Interviewer: The target is mannose-1-phosphate guanylyltransferase RfbM.

Target sequence: MKPVVKQAAGLEARPVERGEKAFIQVLIGPEDGAPHFILRKFTLLPGGRIPKHKHPTIEHEQYVLSGRMKVLLGDEVREVQAGQTVFIPPETPHAYVNEGEEPVEFLCIIPKTSAYATEWLE

Starting minibinder: RRLTREEEERERAFYQYAAFYLYLAIEAARRGDREEYDAYYEEFERYYREYLANGGPPYPDFNV

This is the structural model for those sequences.
């Protein structure tokens, strides 16, 4: 395995499954030879959303880079903004919505696992 | 299914245009330029639709 430095702006951004105006970039992951974790960046444009879902086996560690948004965490809606971190345990329902007029960007780490799965709740 | 070289080049080109306009849309949104945001986002959607129609996968692995 070799160290790598990459520019995020040049990395592929794709729509999030079932999302609206929500995009994901895999920043560091399997294509880099990363053995344990996948580092991703999400962008929610104004009005962007990711519908309610949960993962049976994976967790998320998230860091909000810019903007503010509402996040469903379990059965509570919280507002998060740049500088805050979010931990989402396995089996925890979560959803994201950007009701503002500026982009929201956040990093998200997941484990690299063959058990990755998503259960959509809406 | 196997794509020809020409089909692969077209898919890649549509993706590259889509990515370019998405970048511009994000930057316009950061500036609060609603007119540019709307225009760039529309171009992103047009090229992304072509990308999908030409066999582009809709999501990466690890998409949520």
């Amino acid at each position: 395995m070799k160290p790598v430095v990459k520019q995020a702006a040049g990395l592929e951004a794709r729509p999030v499954e079932r999302g609206e105006k929500a995009f994901i970039q895999v920043l560091i992951g399997p294509e880099d030879g990363a053995p344990h974790f996948i580092l991703r960046k999400f962008t929610l444009l104004p009005g962007g959303r990711i519908p309610k879902h949960k993962h049976p086996t994976i967790e998320h560690e998230q860091y909000v880079l810019s903007g503010r948004m509402k996040v469903l965490l379990g059965d509570e809606v919280r507002e998060v903004q740049a500088g805050q971190t979010v931990f989402i345990p396995p089996e925890t329902p979560h959803a994201y919505v950007n009701e503002g007029e500026e982009p929201v960007e956040f990093l998200c780490i997941i484990p690299k696992t063959s058990a990755y799965a998503t259960e959509w709740l809406e | 299914r196997r794509l020809t070289r020409e089909e692969e080049e077209r898919e890649r080109a549509f993706y590259q245009y889509a990515a370019f306009y998405l970048y511009l849309a994000i930057e316009a949104a950061r500036r609060g330029d609603r007119e540019e945001y709307d225009a760039y986002y529309e171009e992103f959607e047009r090229y992304y639709r072509e990308y999908l129609a030409n066999g582009g996968p809709p999501y990466p692995d690890f998409n949520v």

Designer: All structures and binding outcomes here are computed predictions, not experimental measurements.

Interviewer: What does L22W/Y59H/N63H do to the binder?

Designer: Predicted binding is far weaker. In the starting design, Leu22 in helix 1 rests against target Phe23, while in the tail loop Tyr59 meets target Glu17 and Asn63 only grazes the surface. The candidate cannot be placed reliably. Tryptophan may be too bulky, but any of the changes could be responsible.

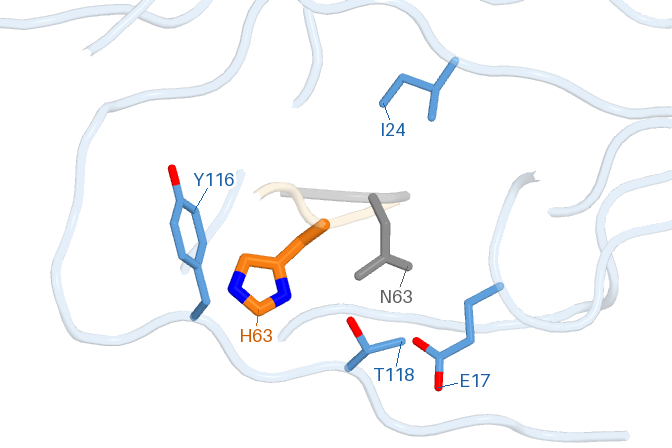
N63H is shown with the old side chain gray, the new one orange, and target Glu17, Ile24, Tyr116 and Thr118 blue. The close-ups each come from a single predicted structure, whose polar contacts are dashed; the discussion ignores those that don't recur across predictions.

Interviewer: How about Y48F?

Designer: Predicted binding is about the same. Either ring at this helix 2 position lies against target Pro15, so the hydroxyl seems dispensable. The starting design remains the running best.

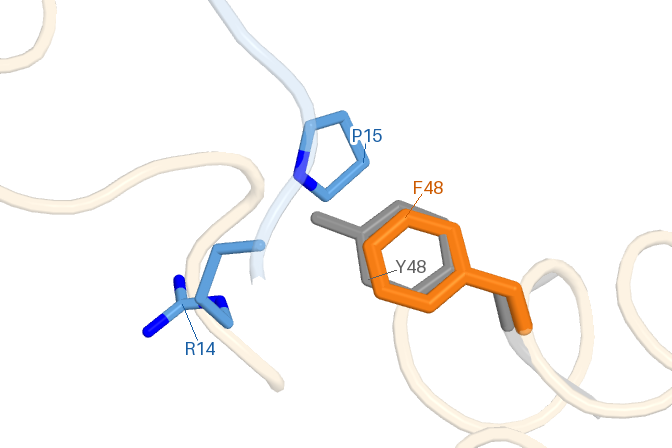
Y48F is shown beside target Arg14 and Pro15.

Interviewer: And R30E/R34H?

Designer: The calculation disfavors it. Binder Arg30 in helix 1 touches target Pro103 and forms a salt bridge with target Glu105, despite the target's positive Lys41 nearby. Binder Arg34 in helix 2 only brushes target Glu101. Glutamate could turn that bridge into repulsion, though no dependable pose confirms this.

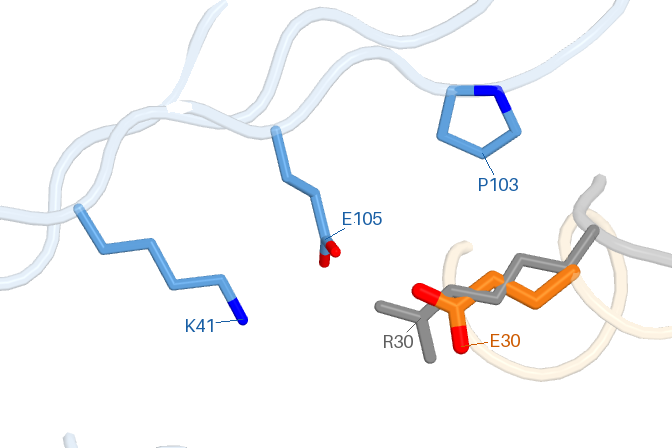
R30E is shown with target Lys41, Pro103 and Glu105.

Interviewer: What happens with Y15S/F44V/Y51Q?

Designer: It is predicted to bind worse. In the running best, Tyr15 leans on target Glu12, Phe44 meets target Phe23, and Tyr51 hydrogen-bonds to target Arg14. Removing these rings from the helices probably costs contact surface, but the new placement is uncertain.

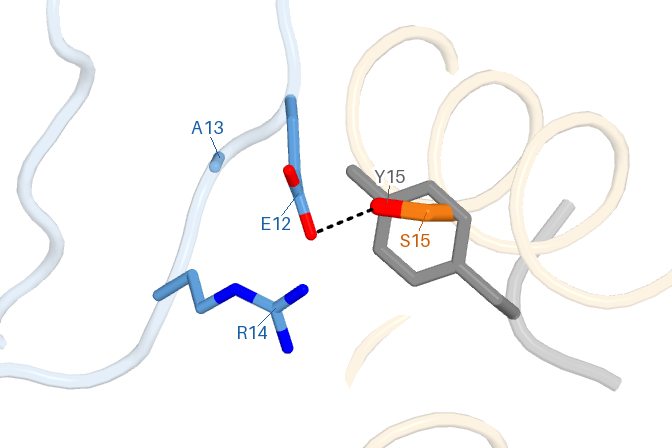
Y15S is shown near target Glu12, Ala13 and Arg14.

Interviewer: What about F44W/Y51W/V64M?

Designer: Predicted binding is weaker. The binder's terminal Val64 nestles among target His53, His55, Thr118 and Trp120, its backbone hydrogen-bonded to target Arg40 and Tyr116. Larger side chains might fit poorly there or beside target Phe23 and Arg14. Without a reliable pose, the cause stays open.

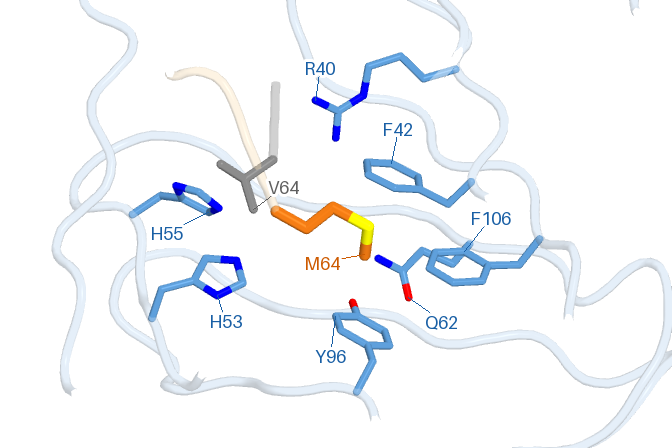
V64M is shown with target residues including Arg40, Phe42, His53 and His55.

Interviewer: How does Y15F/L22H/P60V fare?

Designer: It is strongly disfavored by the calculation, and no clear binding arrangement emerges. The binder loses a hydroxyl near target Glu12, a leucine against target Phe23, and a loop proline against target Arg14 and Ile24. Polar histidine may suit Phe23 less well, and losing proline may loosen the tail.

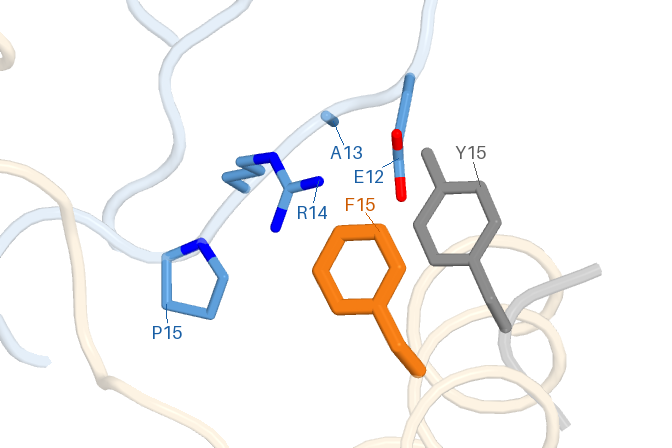
Y15F is shown alongside target Glu12, Ala13, Arg14 and Pro15.

Interviewer: And D61E?

Designer: The prediction hardly moves. This loop position keeps its negative charge, and neither side chain has a lasting contact with the target.

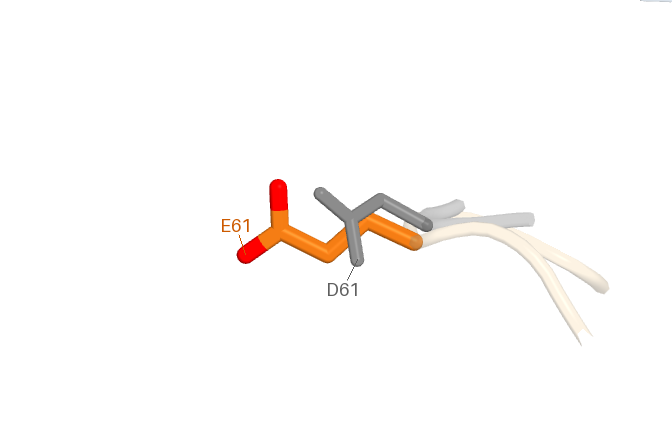
D61E is shown with no target residue close enough to draw.

Interviewer: What does E11R do?

Designer: It is predicted to bind about as well. Neither residue at this helix 1 position steadily engages the target. Elsewhere, binder Tyr37 gains a hydrogen bond to the backbone of target Pro46, and binder Arg30 no longer sits near target Lys41, without evident benefit. The starting design stays.

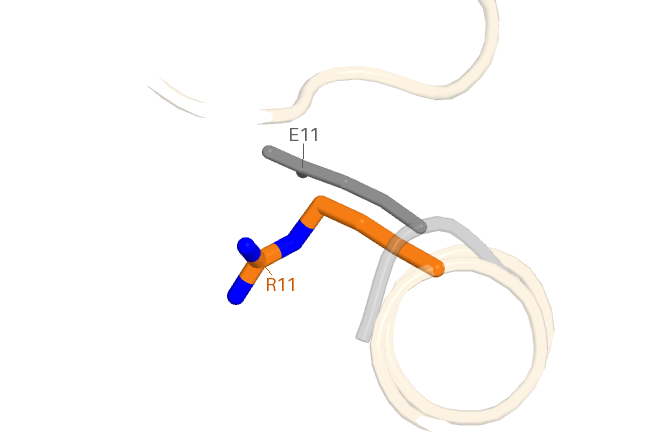
E11R is shown with no target residue in drawing range.

Interviewer: What comes of R30N/Y37H/Y48M?

Designer: Predicted binding weakens. Asparagine cannot keep the salt bridge to target Glu105, and helix 2 loses the tyrosines that cover target Leu45, Pro46 and Pro15. Any of these losses could matter, and the pose is too uncertain to tell.

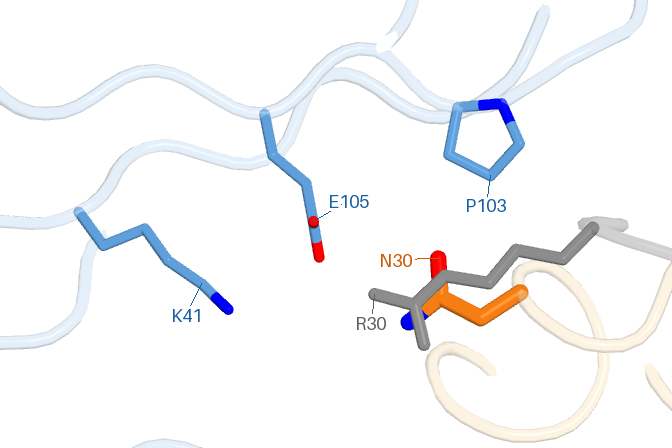
R30N is shown near target Lys41, Pro103 and Glu105.

Interviewer: How about F44Y/Y48W?

Designer: The calculation favors it, and it becomes the running best. Binder position 44 still meets target Phe23, and position 48 still meets target Pro15. Tryptophan's broader face may cover the proline better, but the unchanged partners don't explain the gain, and neither change can claim it alone.

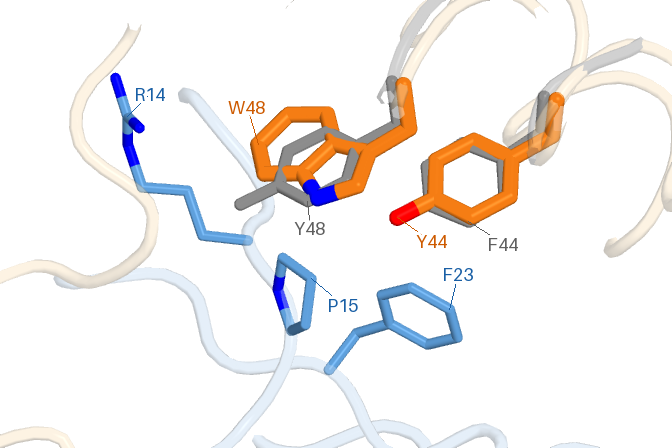
F44Y/Y48W is shown with target Arg14, Pro15 and Phe23.

Interviewer: And Y15L/A19S/I26A?

Designer: Predicted binding is stronger, so these helix 1 changes carry forward. Binder Leu15 keeps the contact with target Glu12 and adds target Arg14, which binder Trp48 now also reaches. Where alanine had no stable contact, Ser19 fits against target Glu12 and Ala13 and hydrogen-bonds to the latter's backbone. Binder position 26 trades target Thr43 and Leu45 for Pro103, while binder Tyr41 leaves target Phe23. Smaller residues at 15 and 26 may let the helix settle where serine can bond.

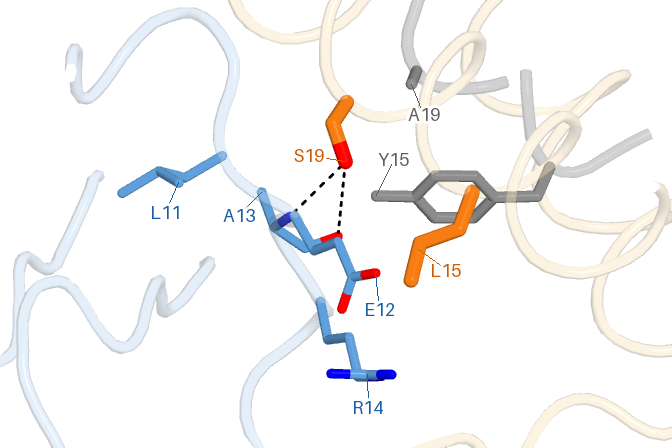
Y15L/A19S is shown beside target Leu11, Glu12, Ala13 and Arg14.

Interviewer: What happens with N63S?

Designer: Predicted binding is essentially unchanged, so Asn63 stays. In the running best, this tail residue touches target Glu17 and hydrogen-bonds to its backbone. The shorter serine only skims the surface, suggesting those contacts add little.

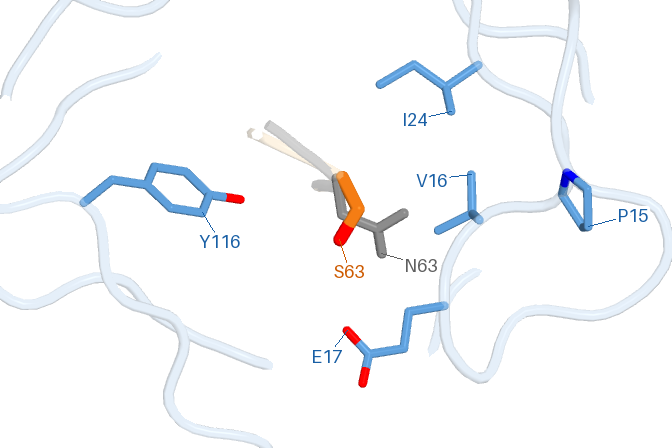
N63S is shown with target Pro15, Val16, Glu17, Ile24 and Tyr116.

Interviewer: What about L22I?

Designer: It is predicted to bind better and becomes the running best. Leucine touches target Phe23 and Leu45, whereas isoleucine touches Phe23 and Ala13. Binder Tyr41 regains target Phe23, though binder Pro60 and Asn63 lose packing against target Ile24 and Glu17, respectively. With size and hydrophobicity preserved, branching nearer the backbone probably fits this spot better.

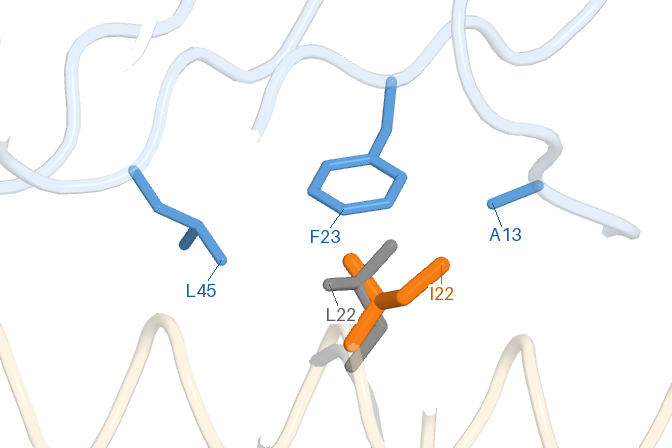
L22I is shown among target Ala13, Phe23 and Leu45.

Interviewer: How does V64Q fare?

Designer: The calculation has no clear preference, and Val64 stays. Glutamine keeps the backbone hydrogen bond to target Arg40 but loses the one to target Tyr116, along with packing against target His53, His55 and Trp120. The contacts don't explain why that costs so little.

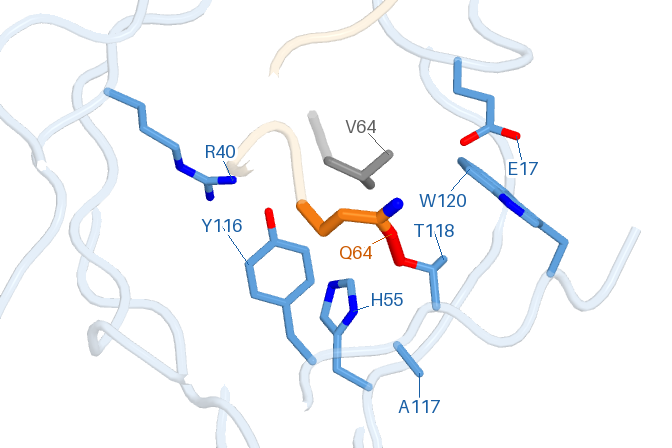
V64Q is shown with target residues including Arg40, His55, Tyr116 and Trp120.

Interviewer: And L15Y/I22L?

Designer: It is predicted to bind far worse. Binder Tyr15 loses target Arg14 and hydrogen-bonds to the backbone of target Ala13, while binder Ser19 loses its own bond there and its packing. Binder Leu22 keeps target Phe23 but not Ala13. New contacts with target Val16 and Pro46 do not compensate. Tyrosine may displace the serine, although undoing the favored isoleucine probably contributes too.

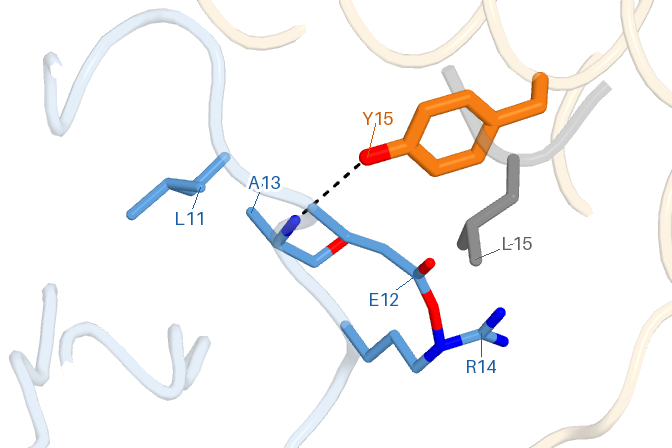
L15Y is shown near target Leu11, Glu12, Ala13 and Arg14.

Interviewer: What does Y23F/Y51L do?

Designer: This candidate is disfavored by the calculation. Either ring at position 23 in helix 1 touches target Ala9, but leucine at 51 in helix 2 cannot keep tyrosine's hydrogen bond to target Arg14. Binder Pro58 gains a backbone bond to that arginine, while binder Ile22 and Tyr41 lose target Ala13 and Phe23, respectively. Losing Tyr51 is a plausible cause: every candidate replacing it fares worse, though always with other changes present.

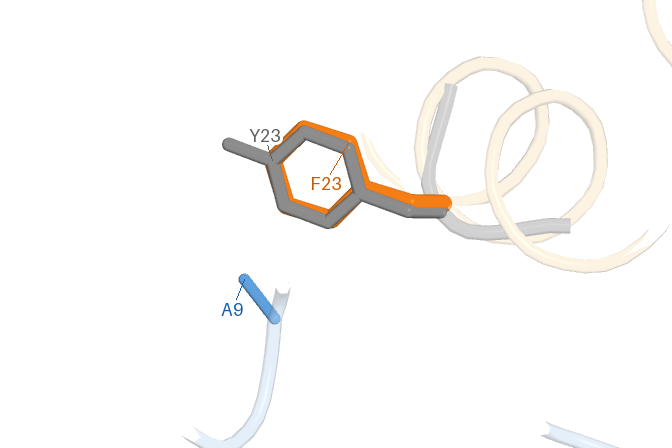
Y23F is shown beside target Ala9.

Interviewer: Which design comes out best overall?

Designer: The one carrying Y15L/A19S/L22I/I26A/F44Y/Y48W. Its predicted binding is far stronger than the starting design's, and its interface is modelled with confidence.

Final sequence: RRLTREEEERERAFLQYASFYIYLAAEAARRGDREEYDAYYEEYERYWREYLANGGPPYPDFNV

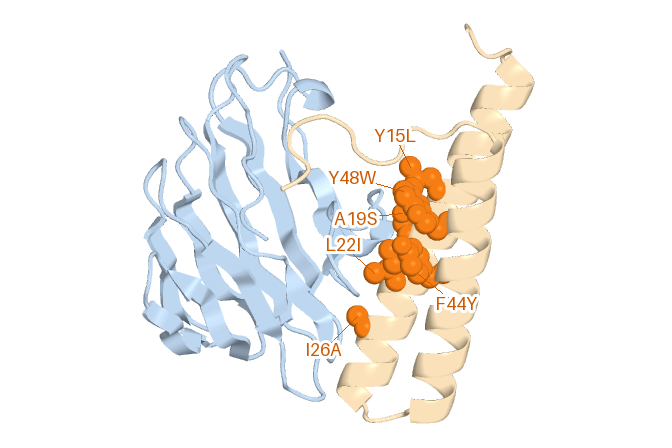
The final complex is shown with the target pale blue, the binder pale orange and the changed side chains as orange spheres.

Interviewer: So what does this target want from a binder?

Designer: The predictions favor a close fit along target Glu12 to Pro15: leucine at binder position 15, a small hydrogen-bonding serine at 19, a broad aromatic at 48, and tyrosine at 51 to reach target Arg14. Around target Phe23, they favor hydrophobic, branched Ile22 with aromatic Tyr41 and Tyr44. Nearby, binder Tyr37 covers target Leu45 and Pro46, small Ala26 meets target Pro103, and positive Arg30 pairs with target Glu105. In the tail, binder Phe62, never varied, lies against target Ile38, Ile110 and Tyr116, and the backbone bonds to target Arg40.

The single changes at binder positions 11, 61, 63 and 64 make little predicted difference. The predictions disfavor combinations that put tryptophan or histidine at 22, remove Arg30 or Tyr51, or restore Tyr15 and Leu22 around Ser19.